User: How does a minibinder grip a site where greasy helical surface lies among acidic and basic side chains? The target is a gamma-glutamylcyclotransferase family protein from flowering plants (Mesangiospermae), possibly a single domain.

Target: MAIAEGPTKTDSRLIFTYGTLKRGFPNHFLMENLIGAGDVVFVGEYTTVETFPLVCGPYGIPYLINIPGSGNRVRGELYKVKGSGLGPLDDLEGIERGHYERLPLTVAGDDGETVAAEAYFGHRSFGEGMWKRCGESGFEEFTIEMGEKYERKEDRPPNNDFLQNIRDFISNGN

Starting binder: EPDLAEEYEVLLAWPNVDRDEVWLRVRRRDADPDDDDAVAYVRVEGEPDSPDRTVTLYNPKEGRRPYRLDSVRAEQLEVR

Predicted starting complex, target first:
């Protein structure tokens, strides 16, 4: 068996999306752009093998929380992403700002085939607090109805500090 | 800081609807057309003619790298 010296020239990653990047949802335009450029391929609809909390935070933003064994198996979409395509995706998800983390998980197709992928989980600094704030009751899927309540960044107050918004959301409990 | 236009050819430009910025898909000028490793994305923040604009190339293996955008015409930043 041959072992490649780390990732090949252009690594592709499997990215599981469960929120606003899905087809028909507010941020899917970024996926469409990347697909048109040849950097992303839609693979299909998948479901997490383990359960995870899926909740909505401030402004209707969906968060998958890395507490395996809690919540539900979450339905979403799988995309194959060339390494160059990760830049805009990681930027949208605020990786450098501590909003989400891209972390591994296992997902299954409708035929039962399981694959290793990555998903954007809500950052560990607030994940448990948000789960508790939401009553430890999560969703199986981010629905179109939920997506209609999502507020785009340009529609939010102009002095919008997402970490403070999350802290306020968690502390207000209501 | 190196000039983006001297090293890269702009392939596509997209607005970022959440921000006052443009994403550029670029390729190194001296790379083979089929070399996927020569493709990168660049974020341009700020007004096109502003001396304060920020140009950041995203390299999945080397991280972020700053550039300047002195010689790229405004038309190359327009959405196609």
């Amino acid at each position: 068996m041959a072992i490649a010296e780390g990732p090949t020239k252009t690594d592709s990653r499997l990215i599981f999306t469960y929120g606003t990047l899905k087809r028909g949802f507010p941020n899917h335009f970024l996926m469409e752009n990347l697909i048109g450029a040849g950097d992303v391929v839609f693979v299909g609809e998948y479901t997490t093998v383990e359960t995870f909390p899926l909740v909505c935070g401030p402004y209707g933003i969906p968060y998958l929380i890395n507490i395996p064994g809690s919540g539900n198996r979450v339905r979403g979409e799988l995309y194959k992403v060339k390494g160059s395509g990760l830049g805009p995706l990681d930027d949208l998800e605020g990786i450098e700002r501590g909003h989400y983390e891209r972390l591994p998980l296992t997902v299954a197709g409708d035929d039962g085939e399981t694959v290793a992928a990555e998903a954007y989980f809500g950052h560990r600094s607030f994940g448990e607090g948000m789960w508790k704030r939401c009553g430890e009751s999560g969703f199986e899927e981010f629905t179109i109805e939920m997506g209609e309540k999502y507020e785009r960044k340009e529609d939010r107050p102009p002095n919008n500090d997402f970490l403070q918004n999350i802290r306020d959301f968690i502390s207000n409990g209501n | 800081e190196p000039d983006l236009a001297e090293e890269y050819e702009v392939l596509l430009a997209w607005p970022n609807v959440d921000r006052d910025e443009v994403w550029l898909r670029v390729r190194r000028r001296d790379a083979d057309p089929d070399d996927d490793d020569a493709v990168a994305y660049v974020r341009v923040e700020g007004e096109p003619d502003s001396p304060d604009r920020t140009v950041t190339l995203y390299n999945p293996k080397e991280g972020r790298r700053p550039y300047r955008l002195d010689s790229v015409r405004a038309e190359q930043l327009e959405v196609r």

Expert: It has to cover nonpolar surface without stranding charges. All structures and outcomes here are computed, and none has been checked by experiment. At the start, binder W14, W23 and Y41 lie against the target's helices, while binder R43 forms a salt bridge with target D91.

User: After R43->P, does the binder hold the target more or less avidly?

Expert: Far less avidly, by prediction. The arginine that pairs with target D91 is gone, and no reliable complex emerges. Proline also lacks a backbone NH and may disrupt the third strand.

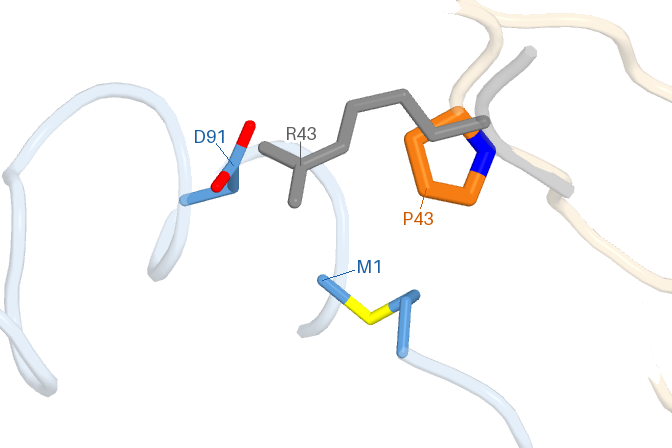
Binder R43->P near target D91, with the old side chain gray, the new one orange and target residues blue. Dashes in these pictures mark polar contacts in a single prediction; the text counts only contacts that most of the models share.

User: Claim: V17->F + V39->N improves on the start. Agree or disagree?

Expert: Disagree; predicted binding is far worse, with no clear placement. Beforehand, binder V17 sits in a loop without a steady partner, and V39, on the third strand, grazes target S84. Those sparse contacts don't explain the loss.

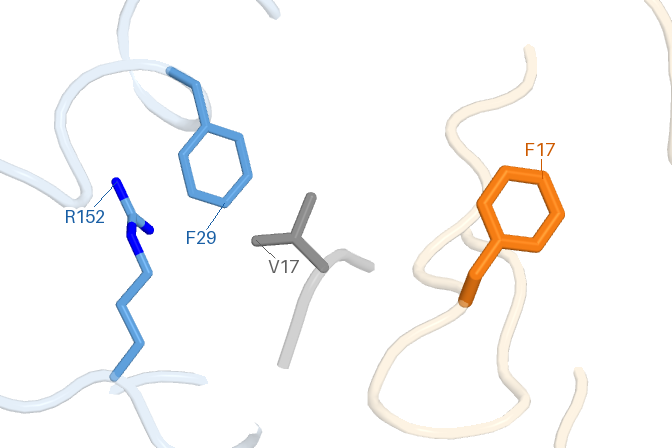
V17->F laid onto the earlier pose, near target F29 and R152.

User: Explain briefly how D37->V + K61->I changes binding.

Expert: It severely erodes modelled binding, leaving the docking uncertain. Binder D37 originally rests against target K9, while K61 has no consistent contact. Both loop swaps replace charge with a greasy branch, and either could be responsible.

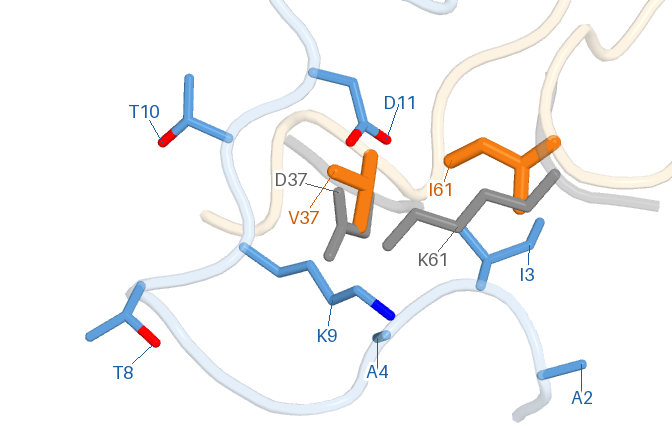
D37->V + K61->I near target T8, K9, T10 and D11.

User: Does N59->D undermine what the starting design does well?

Expert: No, it is predicted to build on it, and this mutant becomes the best design so far. Neither side chain, on the fourth strand, steadily touches the target, so the benefit is presumably indirect. Elsewhere, binder D37 gains contact with target T10, and binder Y41 stops packing against target D39.

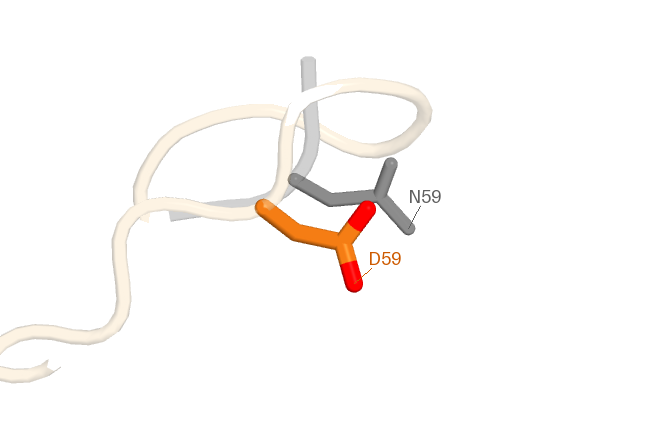
N59->D, with no target residue close enough to draw.

User: Would V39->Q + R64->A hurt how this binder sticks?

Expert: Yes, it's predicted to hurt badly, and no convincing arrangement remains. Before the swaps, binder V39 rests on target S84, and binder R64, on the fifth strand, on target E96. This is another failed mutant with a polar amide at 39, though neither isolates that change.

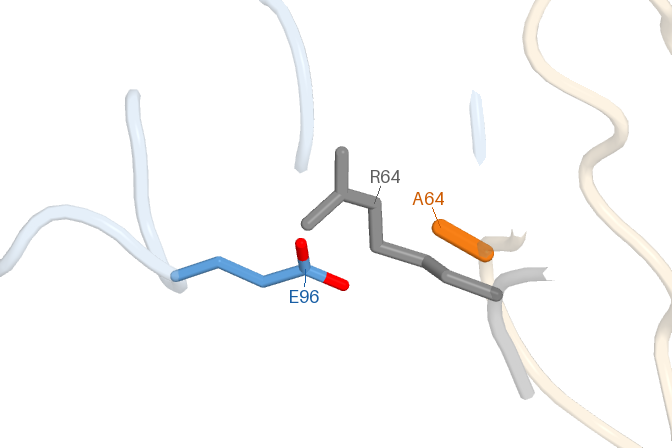
R64->A beside target E96.

User: Suppose W14->F is introduced. What happens to binding?

Expert: It is expected to improve, and the swap is carried forward. On the first strand, phenylalanine keeps tryptophan's contacts with target N33 and L34 and adds L30. Binder V17 also reaches target N27. The smaller ring probably lets this region settle closer to the helix.

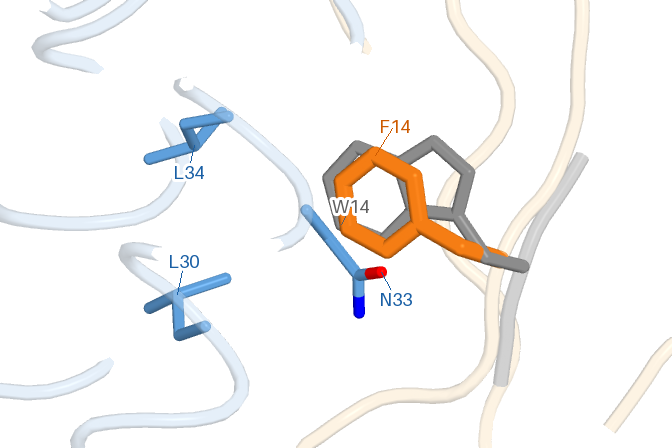
W14->F among target L30, N33 and L34.

User: After R64->V, is binding more or less avid?

Expert: Apparently neither; the prediction is about level, so R64 stays. Valine only brushes target E96, where arginine lies against it, suggesting that this contact contributes little.

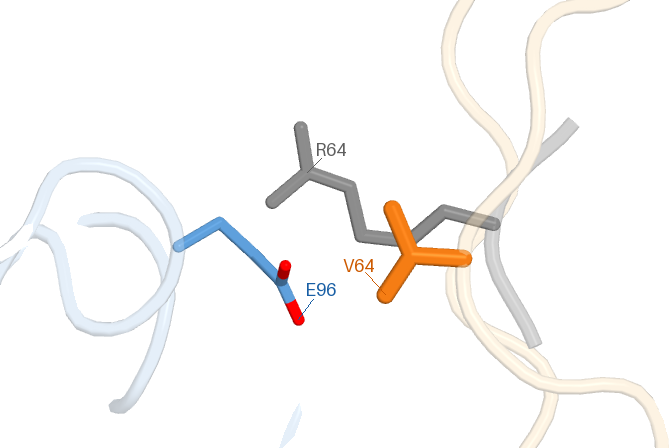
R64->V beside target E96.

User: Claim: N16->G + Y58->I beats the best design so far. Agree or disagree?

Expert: Agree, it is predicted to bind better, and both swaps are kept. On the fourth strand, isoleucine loses tyrosine's hydrogen bond to target D91 but still covers G87 and D91. Binder loop position 16 trades a faint touch on target D91 for one on F29, and binder P60 gains target L86 and G87. Smaller side chains may allow closer seating, but neither swap earns the credit alone.

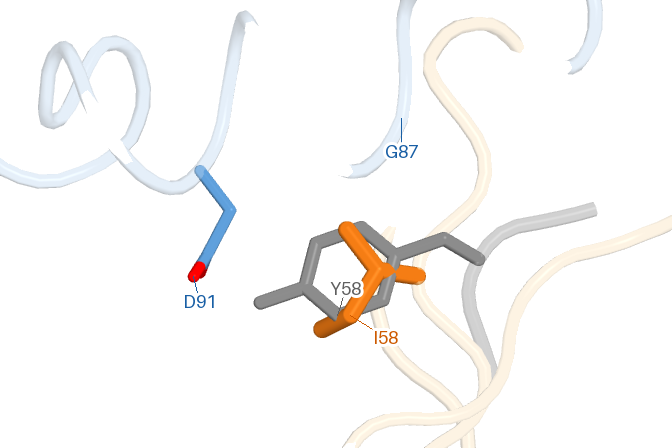
Y58->I beside target G87 and D91.

User: How does D36->E change binding?

Expert: It leaves computed binding about as is, and D36 stays. Either acid forms a salt bridge with target K82, so the binder's loop seems to accommodate the extra length.

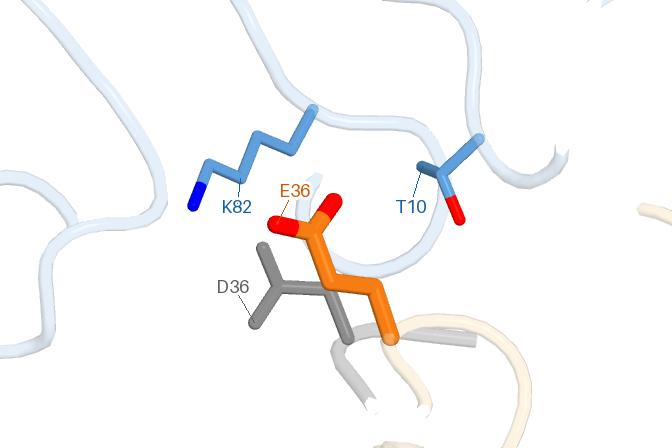
D36->E near target T10 and K82.

User: Does F14->Q + A40->Q undermine the best design so far?

Expert: Yes, heavily, in the prediction. Binder Q14 touches target N33 and hydrogen-bonds to its backbone, but gives up L30 and L34, while binder V17 loses target N27. Position 40, on the third strand, skims target S84 either way. Lost nonpolar packing is the likelier cause, although the swaps aren't separated.

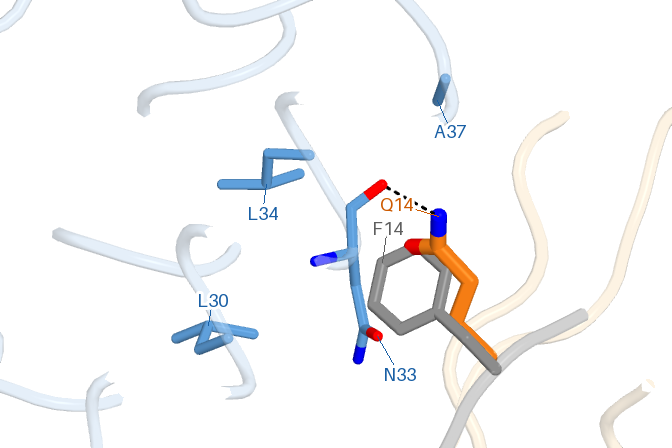
F14->Q with target L30, N33, L34 and A37.

User: Would P15->L hurt the binder's grip?

Expert: Yes, a large loss is predicted, and the binder docks differently. Proline, on the first strand, lightly touches target F29 and N33, whereas leucine finds no steady partner. Proline's rigidity may shape the backbone between binder F14 and V17.

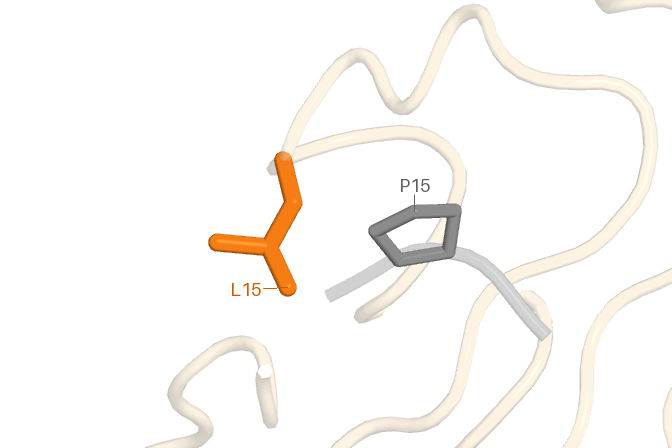
P15->L with the old binder laid onto the new pose and no target residue close enough to draw.

User: Suppose the binder carries W23->H. What then?

Expert: Binding is expected to weaken sharply. Tryptophan, on the second strand, spans target P88 and D91, while histidine merely grazes L30. Binder F14 also loses both target leucines, and binder V17 loses target N27, so the broad ring probably helps seat its neighbours.

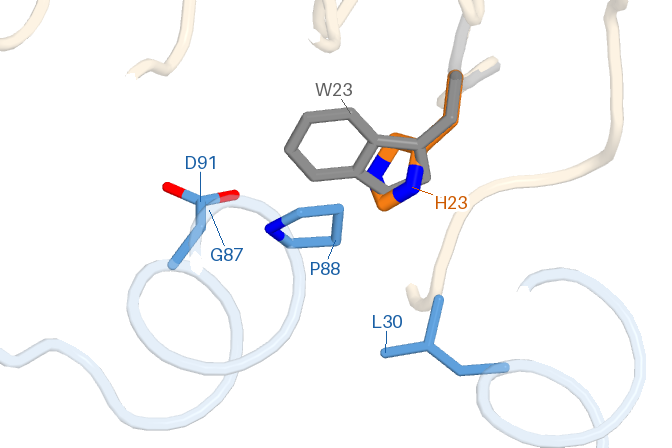
W23->H with target L30, G87, P88 and D91.

User: After P60->Y, does it bind more or less avidly?

Expert: Neither, it seems; modelled binding is about unchanged, and P60 stays. In this loop, proline contacts target L86 and G87, and tyrosine contacts G83 and L86, plausibly an even trade.

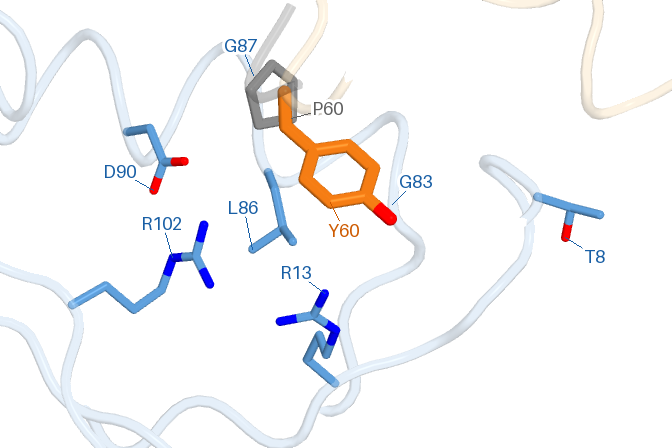
P60->Y near target G83, L86 and G87.

User: Claim: V17->D + Y41->L makes a better binder. Agree or disagree?

Expert: Disagree; it is predicted to be far worse, with no dependable binding mode. In the best design so far, binder V17 nestles against target N27, L30 and L92, where a charge could be costly to bury. Binder Y41, on the third strand, touches target L34, D39, S84 and P88, and gives D39 a hydrogen bond that leucine cannot. Either swap could do the damage.

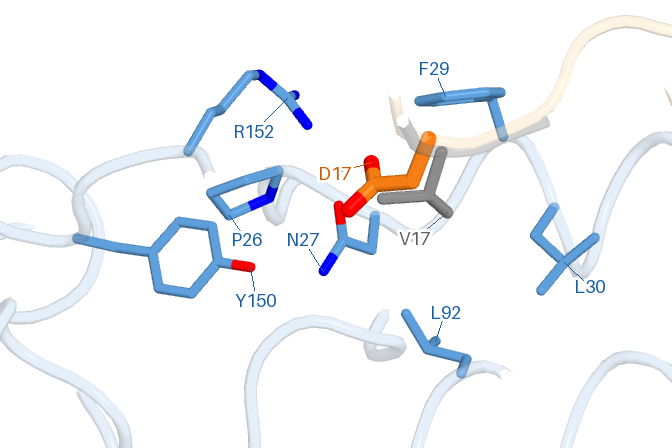
V17->D laid onto the earlier pose, near target N27, L30 and L92.

User: Explain briefly what F14->W does to binding.

Expert: It greatly erodes predicted binding. Tryptophan keeps target N33 and L34 and adds A37, but loses L30, and binder V17 leaves target N27. This mirrors the earlier comparison, again suggesting that the smaller ring fits better.

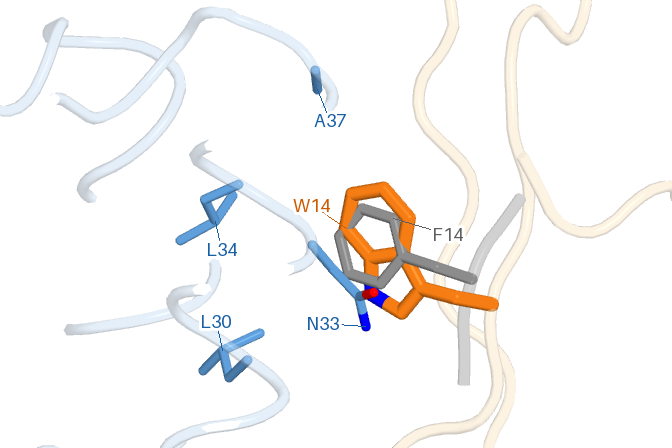
F14->W with target L30, N33, L34 and A37.

User: Does K61->H undermine the existing interface?

Expert: No, it keeps pace in the prediction, and K61 stays. Lysine's salt bridge to target D11 gives way to contacts with T8 and K9, including a hydrogen bond to K9's backbone. These may compensate.

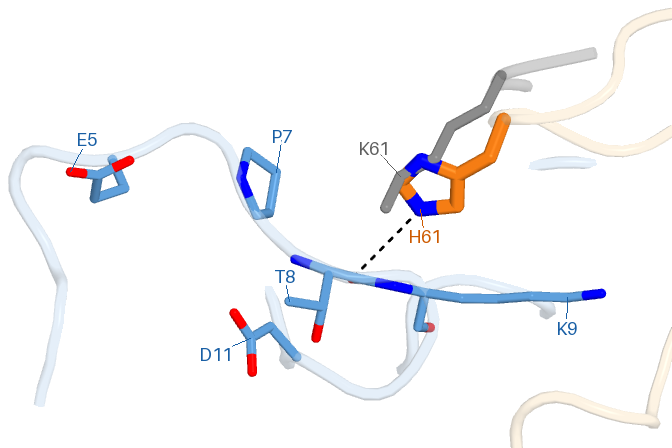
K61->H near target T8, K9 and D11.

User: Would G16->M + P60->R hurt how it sticks?

Expert: Yes, it's predicted to hurt greatly. Methionine gains packing against target F29 and L30, and arginine exchanges target L86 and G87 for G83 and a salt bridge to D11. But the binder shifts: its F14 loses target L30 and L34, and its V17 loses target N27. The new contacts seem to displace more valuable ones, though which swap drives this is unclear.

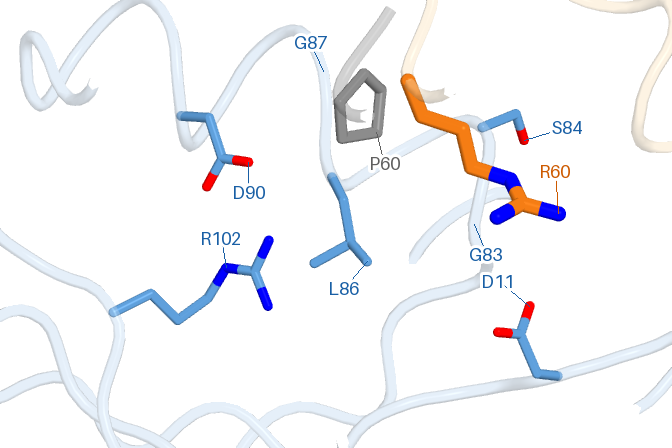
P60->R near target D11, G83, L86 and G87.

User: Which design comes out best, and what does this target want?

Expert: The best carries W14->F + N16->G + Y58->I + N59->D. Its interface is confidently modelled, and it is predicted to bind far better than the start.

Final binder: EPDLAEEYEVLLAFPGVDRDEVWLRVRRRDADPDDDDAVAYVRVEGEPDSPDRTVTLIDPKEGRRPYRLDSVRAEQLEVR

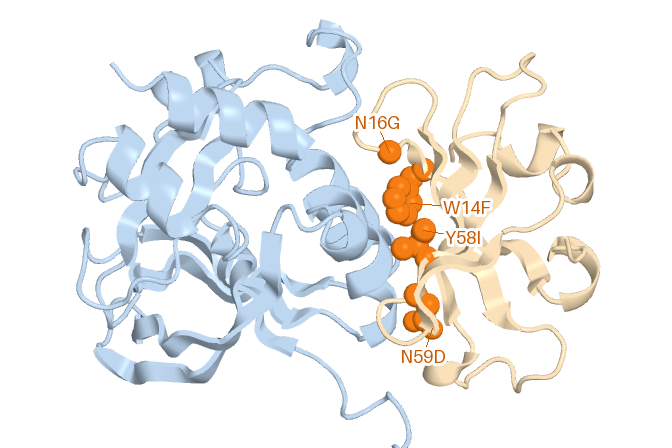
The final complex, with the target pale blue, the binder pale orange and side chains that differ from the start as orange spheres.

The predictions favor a well-fitted aromatic core: binder F14 against target L30 and L34, and binder W23 over target P88 and D91. Nonpolar V17 and hydrogen-bonding Y41 extend this face of the binder, and R43 pairs with target D91, though the evidence for these comes from double swaps or a proline. They also favor P15, D59, and G16 together with I58.

Binder positions 36, 60, 61 and 64 each tolerate an alternative without gaining from it. Avoid proline at 43, leucine at 15, histidine at 23 and tryptophan at 14, and be wary of polar side chains at 14, 17 or 39. Above all, the predictions favor keeping F14 seated on the target's leucines over adding contacts at its expense.